# Mutating an antibody Fv against a BolA/IbaG family protein

The target was a BolA/IbaG family iron-sulfur metabolism protein from Pseudomonadota.

Target sequence: MIADEMQERLRELQPSRLEIIDESEGHRGHGGWREGGETHFRIVIASPQFAGLGRVAQHRLVHRTLGDIVPRIHALALELAES

Starting Fv, with heavy (HC) and light (LC) chains each numbered sequentially: VH: DVQLQESGPSLVKPSQTLSLTCSVTGDSITTLGLSWIRKFPGNRLEYMGYVNVLDEARYNPSLKSRISITRDTSKNQYYLDLNSVTTEDTATYYCANGSLEYWGQGTLVTVSA VL: DIVLTQSPATLSVTPGNSVSLSCRASQSINNNLHWYQQKSHESPRLLIKYASESVSGIPSRFRGRGRGTRFRLSINSVETEDFGMYFCQQFSSFPTTFGGGTKLEIK

Structure prediction before any mutation:
């Protein structure tokens, strides 16, 4: 599952909090929804590795760590925190 | 699976710089950072620091400005430099990935005159 | 830095018996604690993640519990291959820190 792949990759940031939420069902019956889910994700992540980084750099760190998973989904929302 | 191996000298004189290499093989780790950890005689573990995929490093304050962690992604290698060593830096040195799940086998470095 | 205190320092046990190892944090770390095993001349091996989550390839006799400041690792029916050092690790705050370890040895 894509959520499991995301979790494994993001653990490299030593997150103190990591929640990966498949929000695809909330888009049922709207454009972009498809049967089987795994199209819309929200990630809540807190990591001490974000300390000293600006918000743009934190976002880039997460995206770089996810790598080629990002183009395999339709939407990704990030909630970033230091702890 | 990812494999890590430390290499470098086993004996370093006081006041010199301890320099180690971590060589990485297996699945892609270029999207992942790398950490250095050491184990002192008496089994005390100390996290030394990391370098992330943006080439930003962060160090344990206990090591202050003595430590430098860098990488060369074209060689799939990471480096540890520890300056001005004393006998209290004698330890087994490990590299590990960001989740600390994959560890090298460790290399003992003795600091002695 | 967050201090992790492991007890006992040494635990002598006959194979087949069960043991429990303790790790206490100087402040709340939620469930942000891993357990490692390290045998002589080997690198640490991850046993339990996030205080209680299983790790693929680790025998089910290893179980973790705890939250906040008090954590335990249980080993049901200790086998001879289980002897060695056990460390807890916190990652709630940088720098990550380790406990002083518990040595599990044959009685």

Nothing here was tested experimentally; all structures and outcomes were model predictions.

## Mutant 1

Computed for HC Thr31→Gly, in CDR-H1: weaker binding than the starting template. The threonine had only grazed target Arg64 and Thr65, yet the mutant could not be placed confidently. Glycine may have made the loop too flexible.

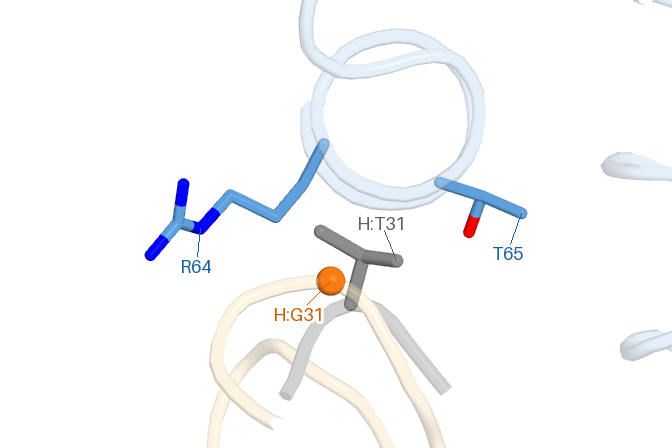
HC Thr31→Gly near target Arg64 and Thr65, with the old side chain gray, the new one orange and target residues blue. Only one of the repeated predictions is pictured each time, with dashes for its possible hydrogen bonds; only those that persist from model to model count as bonds in the text.

## Mutant 2

Once HC Leu54→Arg (CDR-H2) and HC Asn97→Gly (CDR-H3) were made, the predicted grip was far looser than the template's. Leu54 had rested against target Leu61 and Arg64, and Asn97 had hydrogen-bonded to target Glu12. No reliable pose emerged. Either a positive charge beside Arg64 or the loss of the amide could have been responsible.

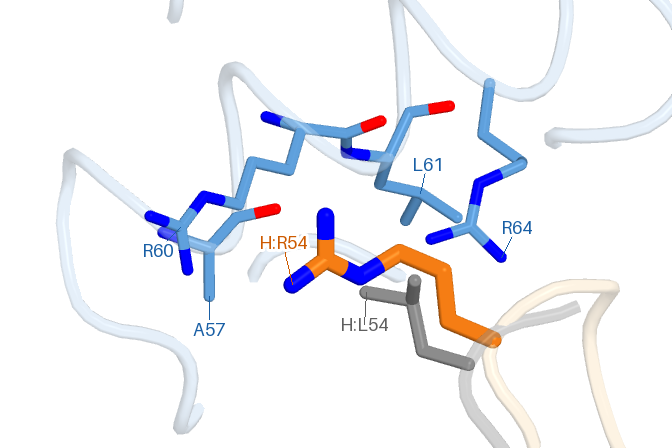
HC Leu54→Arg, overlaid on the template pose, with target Ala57, Arg60, Leu61 and Arg64.

## Mutant 3

Together, HC Leu32→Phe (CDR-H1), HC Asn52→Gln (CDR-H2) and HC Ser99→Leu (CDR-H3) greatly weakened the predicted interaction. Leu32 had packed against target Glu12 and Asn52 against target Leu61, while Ser99 had skimmed target Arg11 and Glu12. The new pose was uncertain. Each replacement was larger, suggesting crowding, but none could be singled out.

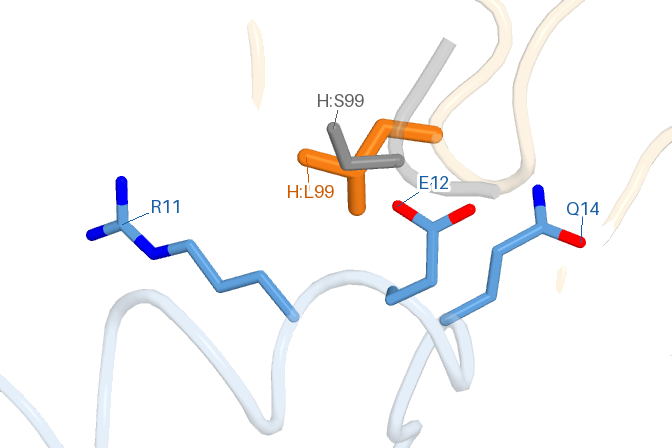
HC Ser99→Leu with target Arg11, Glu12 and Gln14.

## Mutant 4

With HC Gly98→Glu introduced in CDR-H3, the computed verdict was severe impairment. The glycine backbone had hydrogen-bonded to target Glu12, and the mutant had no dependable pose. Such a close approach probably left little room for a side chain, and an acid could also have repelled Glu12.

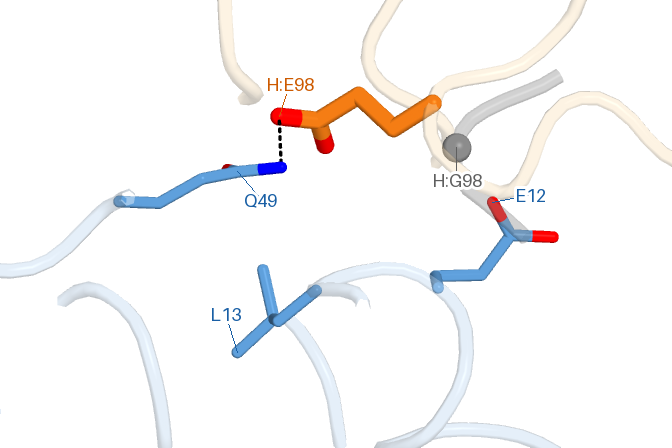
HC Gly98→Glu with target Glu12, Leu13 and Gln49.

## Mutant 5

Computed for HC Leu100→His (CDR-H3) with LC Ser92→Trp (CDR-L3): weaker binding. Leu100 had only brushed target Gln14, and Ser92 had made no lasting contact. These sparse contacts did not explain why the mutant failed to settle into a clear pose.

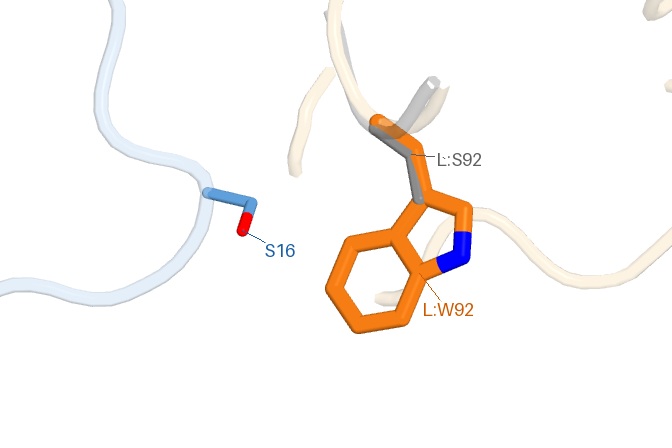
LC Ser92→Trp, overlaid on the template pose, with target Ser16.

## Mutant 6

Once HC Glu101→Lys (CDR-H3) and LC Phe91→Leu (CDR-L3) were made, the modelled grip tightened. Glu101 had lacked a steady partner, whereas the lysine formed a salt bridge with target Glu8, though it also lay near the like charge of target Arg11. Phe91 had skimmed target Gln14, Pro15 and Pro48; the smaller leucine packed against Gln14. Charge pairing, a closer fit or both may have helped. This mutant became the template.

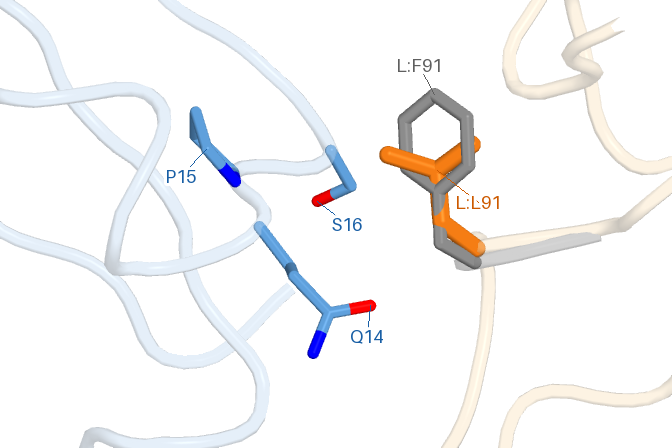
LC Phe91→Leu with target Gln14, Pro15 and Ser16.

## Mutant 7

The thing to know about HC Glu56→Arg, in CDR-H2, was that it greatly strengthened the predicted interaction. The glutamate had scarcely reached Leu53 in a target loop, but arginine packed against it, presumably through its long aliphatic stem. HC Asn52 also gained a hydrogen bond to target Gln49. Shedding the acid may have mattered too. The mutation was carried forward.

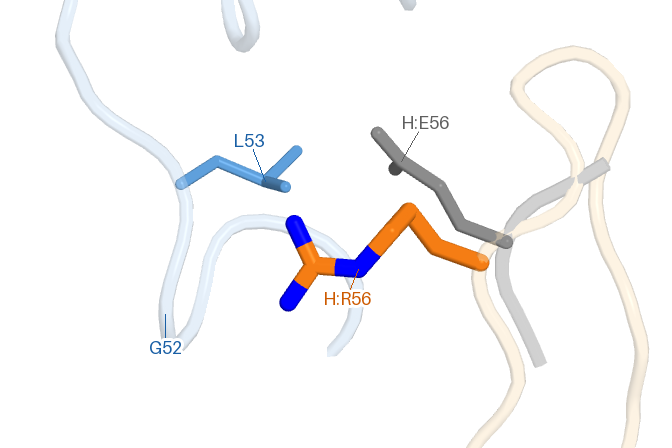
HC Glu56→Arg with target Gly52 and Leu53.

## Mutant 8

When HC Ser99→Lys was introduced in CDR-H3, the predicted result was heavy impairment. In this template the serine sat against target Arg11, and the lysine left no trustworthy pose. Charge repulsion was plausible, but limited space would also fit the earlier mutant carrying leucine here.

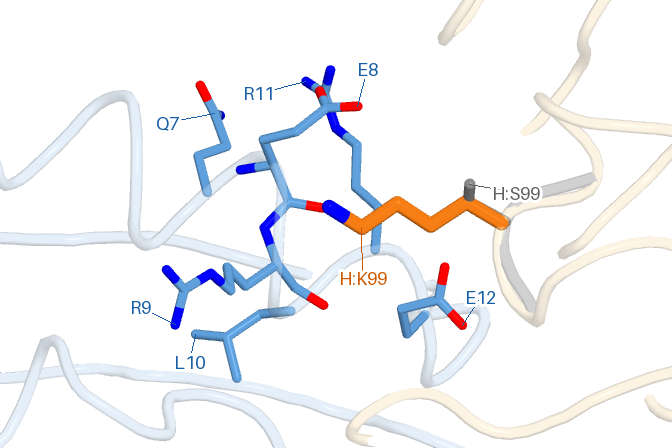
HC Ser99→Lys, overlaid on the template pose, with target residues Gln7 through Glu12.

## Mutant 9

Computed for HC Arg58→Gly, in CDR-H2: tighter binding. The arginine had hydrogen-bonded to the backbone of target Pro48, while glycine made no persistent contact. The contacts did not explain the gain; perhaps holding a long, charged side chain there had cost more than the bond returned. This mutant became the template.

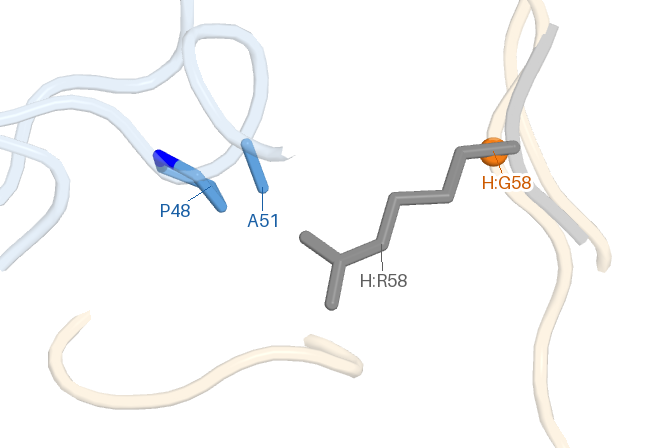
HC Arg58→Gly with target Pro48 and Ala51.

## Mutant 10

Once HC Leu32→Tyr and HC Gly33→Ala were made in CDR-H1, the predicted grip was about as tight as the template's. Tyrosine packed against target Glu12, which the leucine by now only grazed. Alanine kept the glycine's backbone hydrogen bond to Glu12 and added packing. The extra contact brought no evident benefit, and the template stayed.

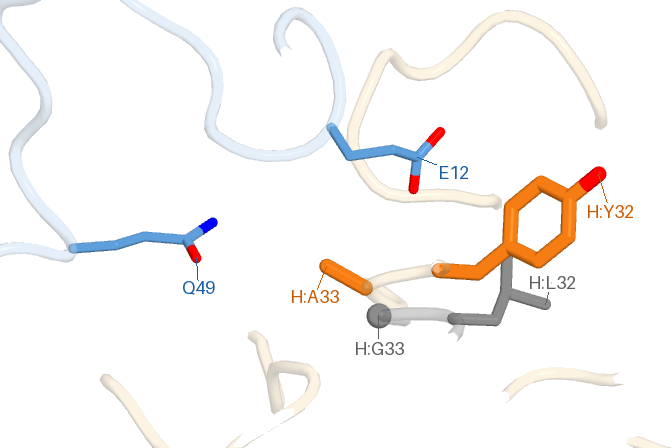
HC Gly33→Ala and HC Leu32→Tyr with target Glu12 and Gln49.

## Mutant 11

HC Leu32→Gln, in CDR-H1, left the modelled interaction essentially alone. Like leucine, glutamine made only glancing contact with target Glu12. Position 32 therefore seemed not to need a hydrophobic side chain. The template was retained.

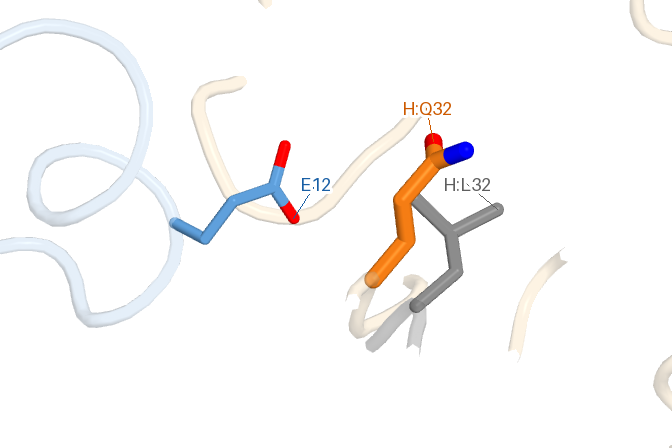
HC Leu32→Gln with target Glu12.

## Mutant 12

With HC Asn97→Phe introduced in CDR-H3, the predicted verdict was impairment. The amide had hydrogen-bonded to target Glu12, which the ring could only brush. HC Ser99 gained a hydrogen bond to the backbone of target Arg11, but HC Asn52 lost its bond to target Gln49. A donor for Glu12 seemed valuable here, consistent with the earlier mutant carrying glycine.

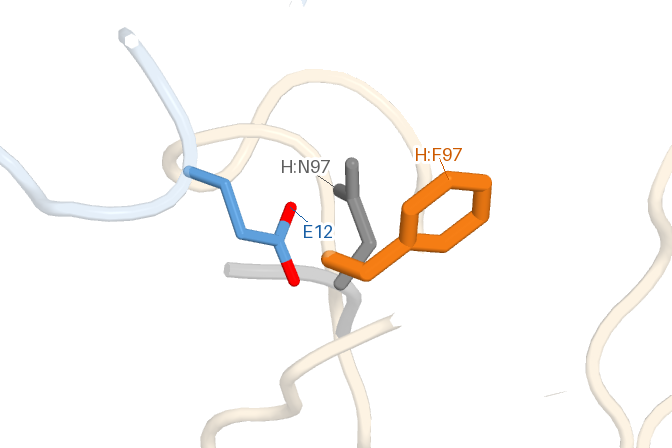
HC Asn97→Phe with target Glu12.

## Mutant 13

Computed for HC Leu32→Gly (CDR-H1) with HC Gly98→Asp (CDR-H3): much weaker binding. Leu32 had lightly touched target Glu12, and the Gly98 backbone had hydrogen-bonded to it. No convincing pose remained. Aspartate was the likelier cause, since glutamate alone had been so damaging at 98, but this pair did not isolate it.

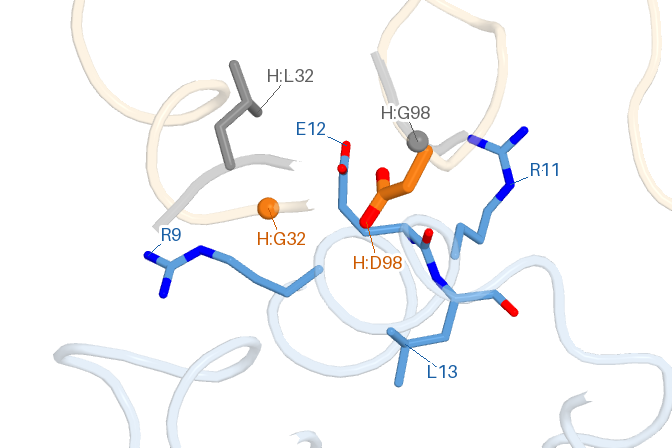
HC Gly98→Asp and HC Leu32→Gly, overlaid on the template pose, with target Arg9, Arg11, Glu12 and Leu13.

## Mutant 14

Once HC Val53→Leu and HC Arg56→Asn (both CDR-H2) and LC Lys49→Tyr (framework) were made, the Fv was predicted to grip more tightly. HC Leu53 kept the valine's backbone hydrogen bond and packing with target Arg64, and reached target Thr65 as well. Asn56 largely gave up the arginine's contact with target Leu53. Tyr49 still packed against target Arg11, shedding both the lysine's like-charge conflict with it and a salt bridge to target Glu8.

Elsewhere, HC Thr31 settled against target Arg9 and Thr65, and HC Leu32 against target Glu12. Broader helix packing and reduced repulsion may have outweighed the losses, though no single mutation could be credited. All three entered the template.

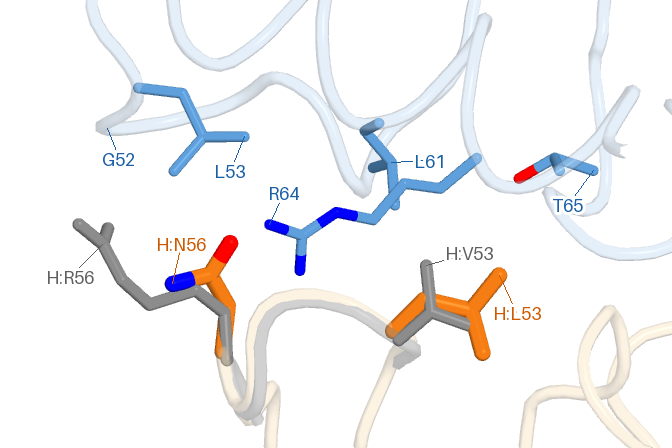
HC Val53→Leu and HC Arg56→Asn with target Gly52, Leu53, Leu61, Arg64 and Thr65.

## Mutant 15

The combination of HC Gly33→His (CDR-H1), HC Gly98→Arg (CDR-H3) and LC Ser92→Ile (CDR-L3) sharply weakened the predicted interaction. Both former glycines kept their backbone bonds to target Glu12. His33 added packing with target Glu12, Leu13 and Leu61 and a hydrogen bond to Thr65. Arg98 packed against Glu12 and Gln14 and hydrogen-bonded to the latter. Ile92 lost the serine's faint contact with target Ser16.

HC Ser99 gained bonds to Glu12, but HC Leu32 lost its packing there, and the hydrogen bonds from HC Tyr47 to target Gln14 and HC Asn52 to target Gln49 disappeared. Bulk at the glycine sites may have displaced better interactions.

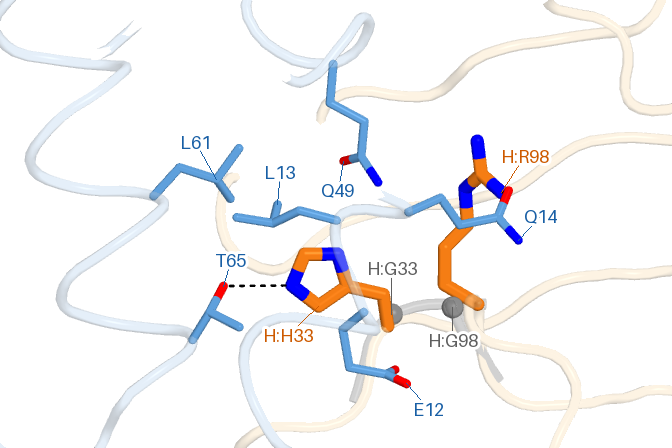
HC Gly98→Arg and HC Gly33→His with target Glu12, Leu13, Gln14, Gln49, Leu61 and Thr65.

## Mutant 16

When HC Asn52→Phe (CDR-H2) and LC Tyr49→Glu (framework) were introduced, the computed verdict was impairment. Phe52 kept contact with target Leu61 and spread onto Glu12, Leu13 and Thr65, but gave up the hydrogen bond to Gln49. Glu49 replaced packing against target Arg11 with a salt bridge.

LC Tyr50 gained packing with Arg11, and HC Gly98 a backbone bond to target Gln14. However, HC Thr31 lost its packing with target Arg9 and Thr65, and HC Leu53 its backbone bond to target Arg64. The new ring may have shifted the heavy-chain loops, though the two mutations were not separated.

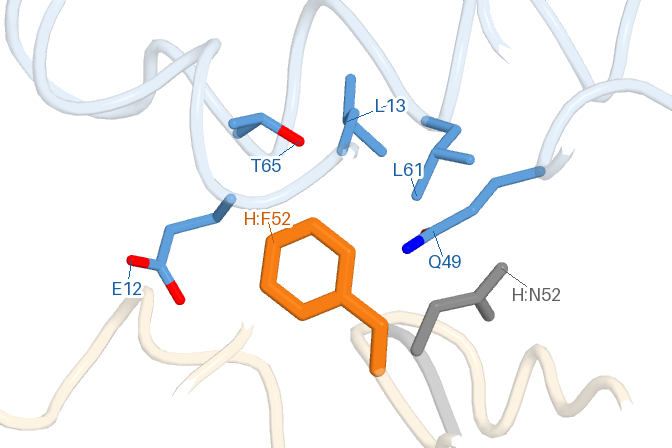
HC Asn52→Phe with target Glu12, Leu13, Gln49, Leu61 and Thr65.

## The final design

Mutant 14 was the best overall, with a confidently modelled interface and far stronger predicted binding than the start. It carried HC Val53→Leu, Glu56→Asn, Arg58→Gly and Glu101→Lys, plus LC Lys49→Tyr and Phe91→Leu.

Final sequence: VH: DVQLQESGPSLVKPSQTLSLTCSVTGDSITTLGLSWIRKFPGNRLEYMGYVNLLDNAGYNPSLKSRISITRDTSKNQYYLDLNSVTTEDTATYYCANGSLKYWGQGTLVTVSA VL: DIVLTQSPATLSVTPGNSVSLSCRASQSINNNLHWYQQKSHESPRLLIYYASESVSGIPSRFRGRGRGTRFRLSINSVETEDFGMYFCQQLSSFPTTFGGGTKLEIK

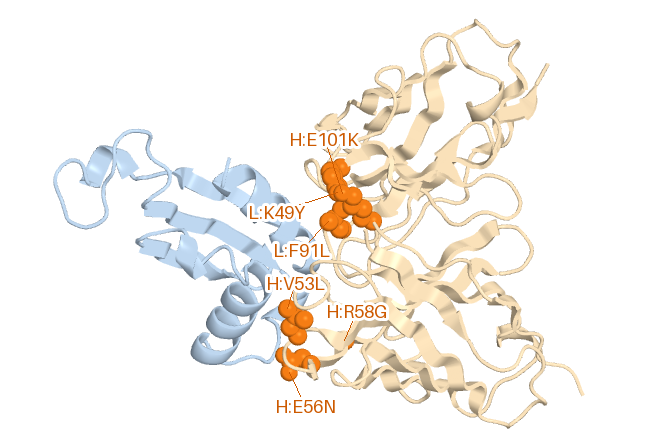
The final complex, with the target pale blue, the binder pale orange and side chains differing from the start as orange spheres.

## What the predictions favored

Target Glu12 appeared central. The predictions favored meeting it with the backbones of HC Gly33 and Gly98 and the amide of HC Asn97. On the same helix, target Glu8 paired with HC Lys101, while Arg11 took a salt bridge from LC Glu53 and packing from LC Tyr49 and the small HC Ser99.

Along the target helix spanning Ala57 to Thr65, the favored design used aliphatic HC Leu53 and Leu54, flanked by HC Thr31. A compact amide at HC 52 reached both target Leu61 and Gln49. The target's Gln14–Ser16 stretch took packing from LC Leu91 and hydrogen bonds from HC Tyr47, LC Tyr50 and LC Asn32. Glycine beat arginine at HC 58, and arginine beat glutamate at HC 56, although asparagine served there in the final combination. HC 32 tolerated some variety.

The predictions argued against larger side chains at HC 98 and 99, glycine at HC 31 and loss of the donor at HC 97. Mutants with bulkier residues at HC 52 also fared poorly, though always alongside other mutations. Extra contacts did not improve predicted binding when they came at the expense of the established hydrogen bonds.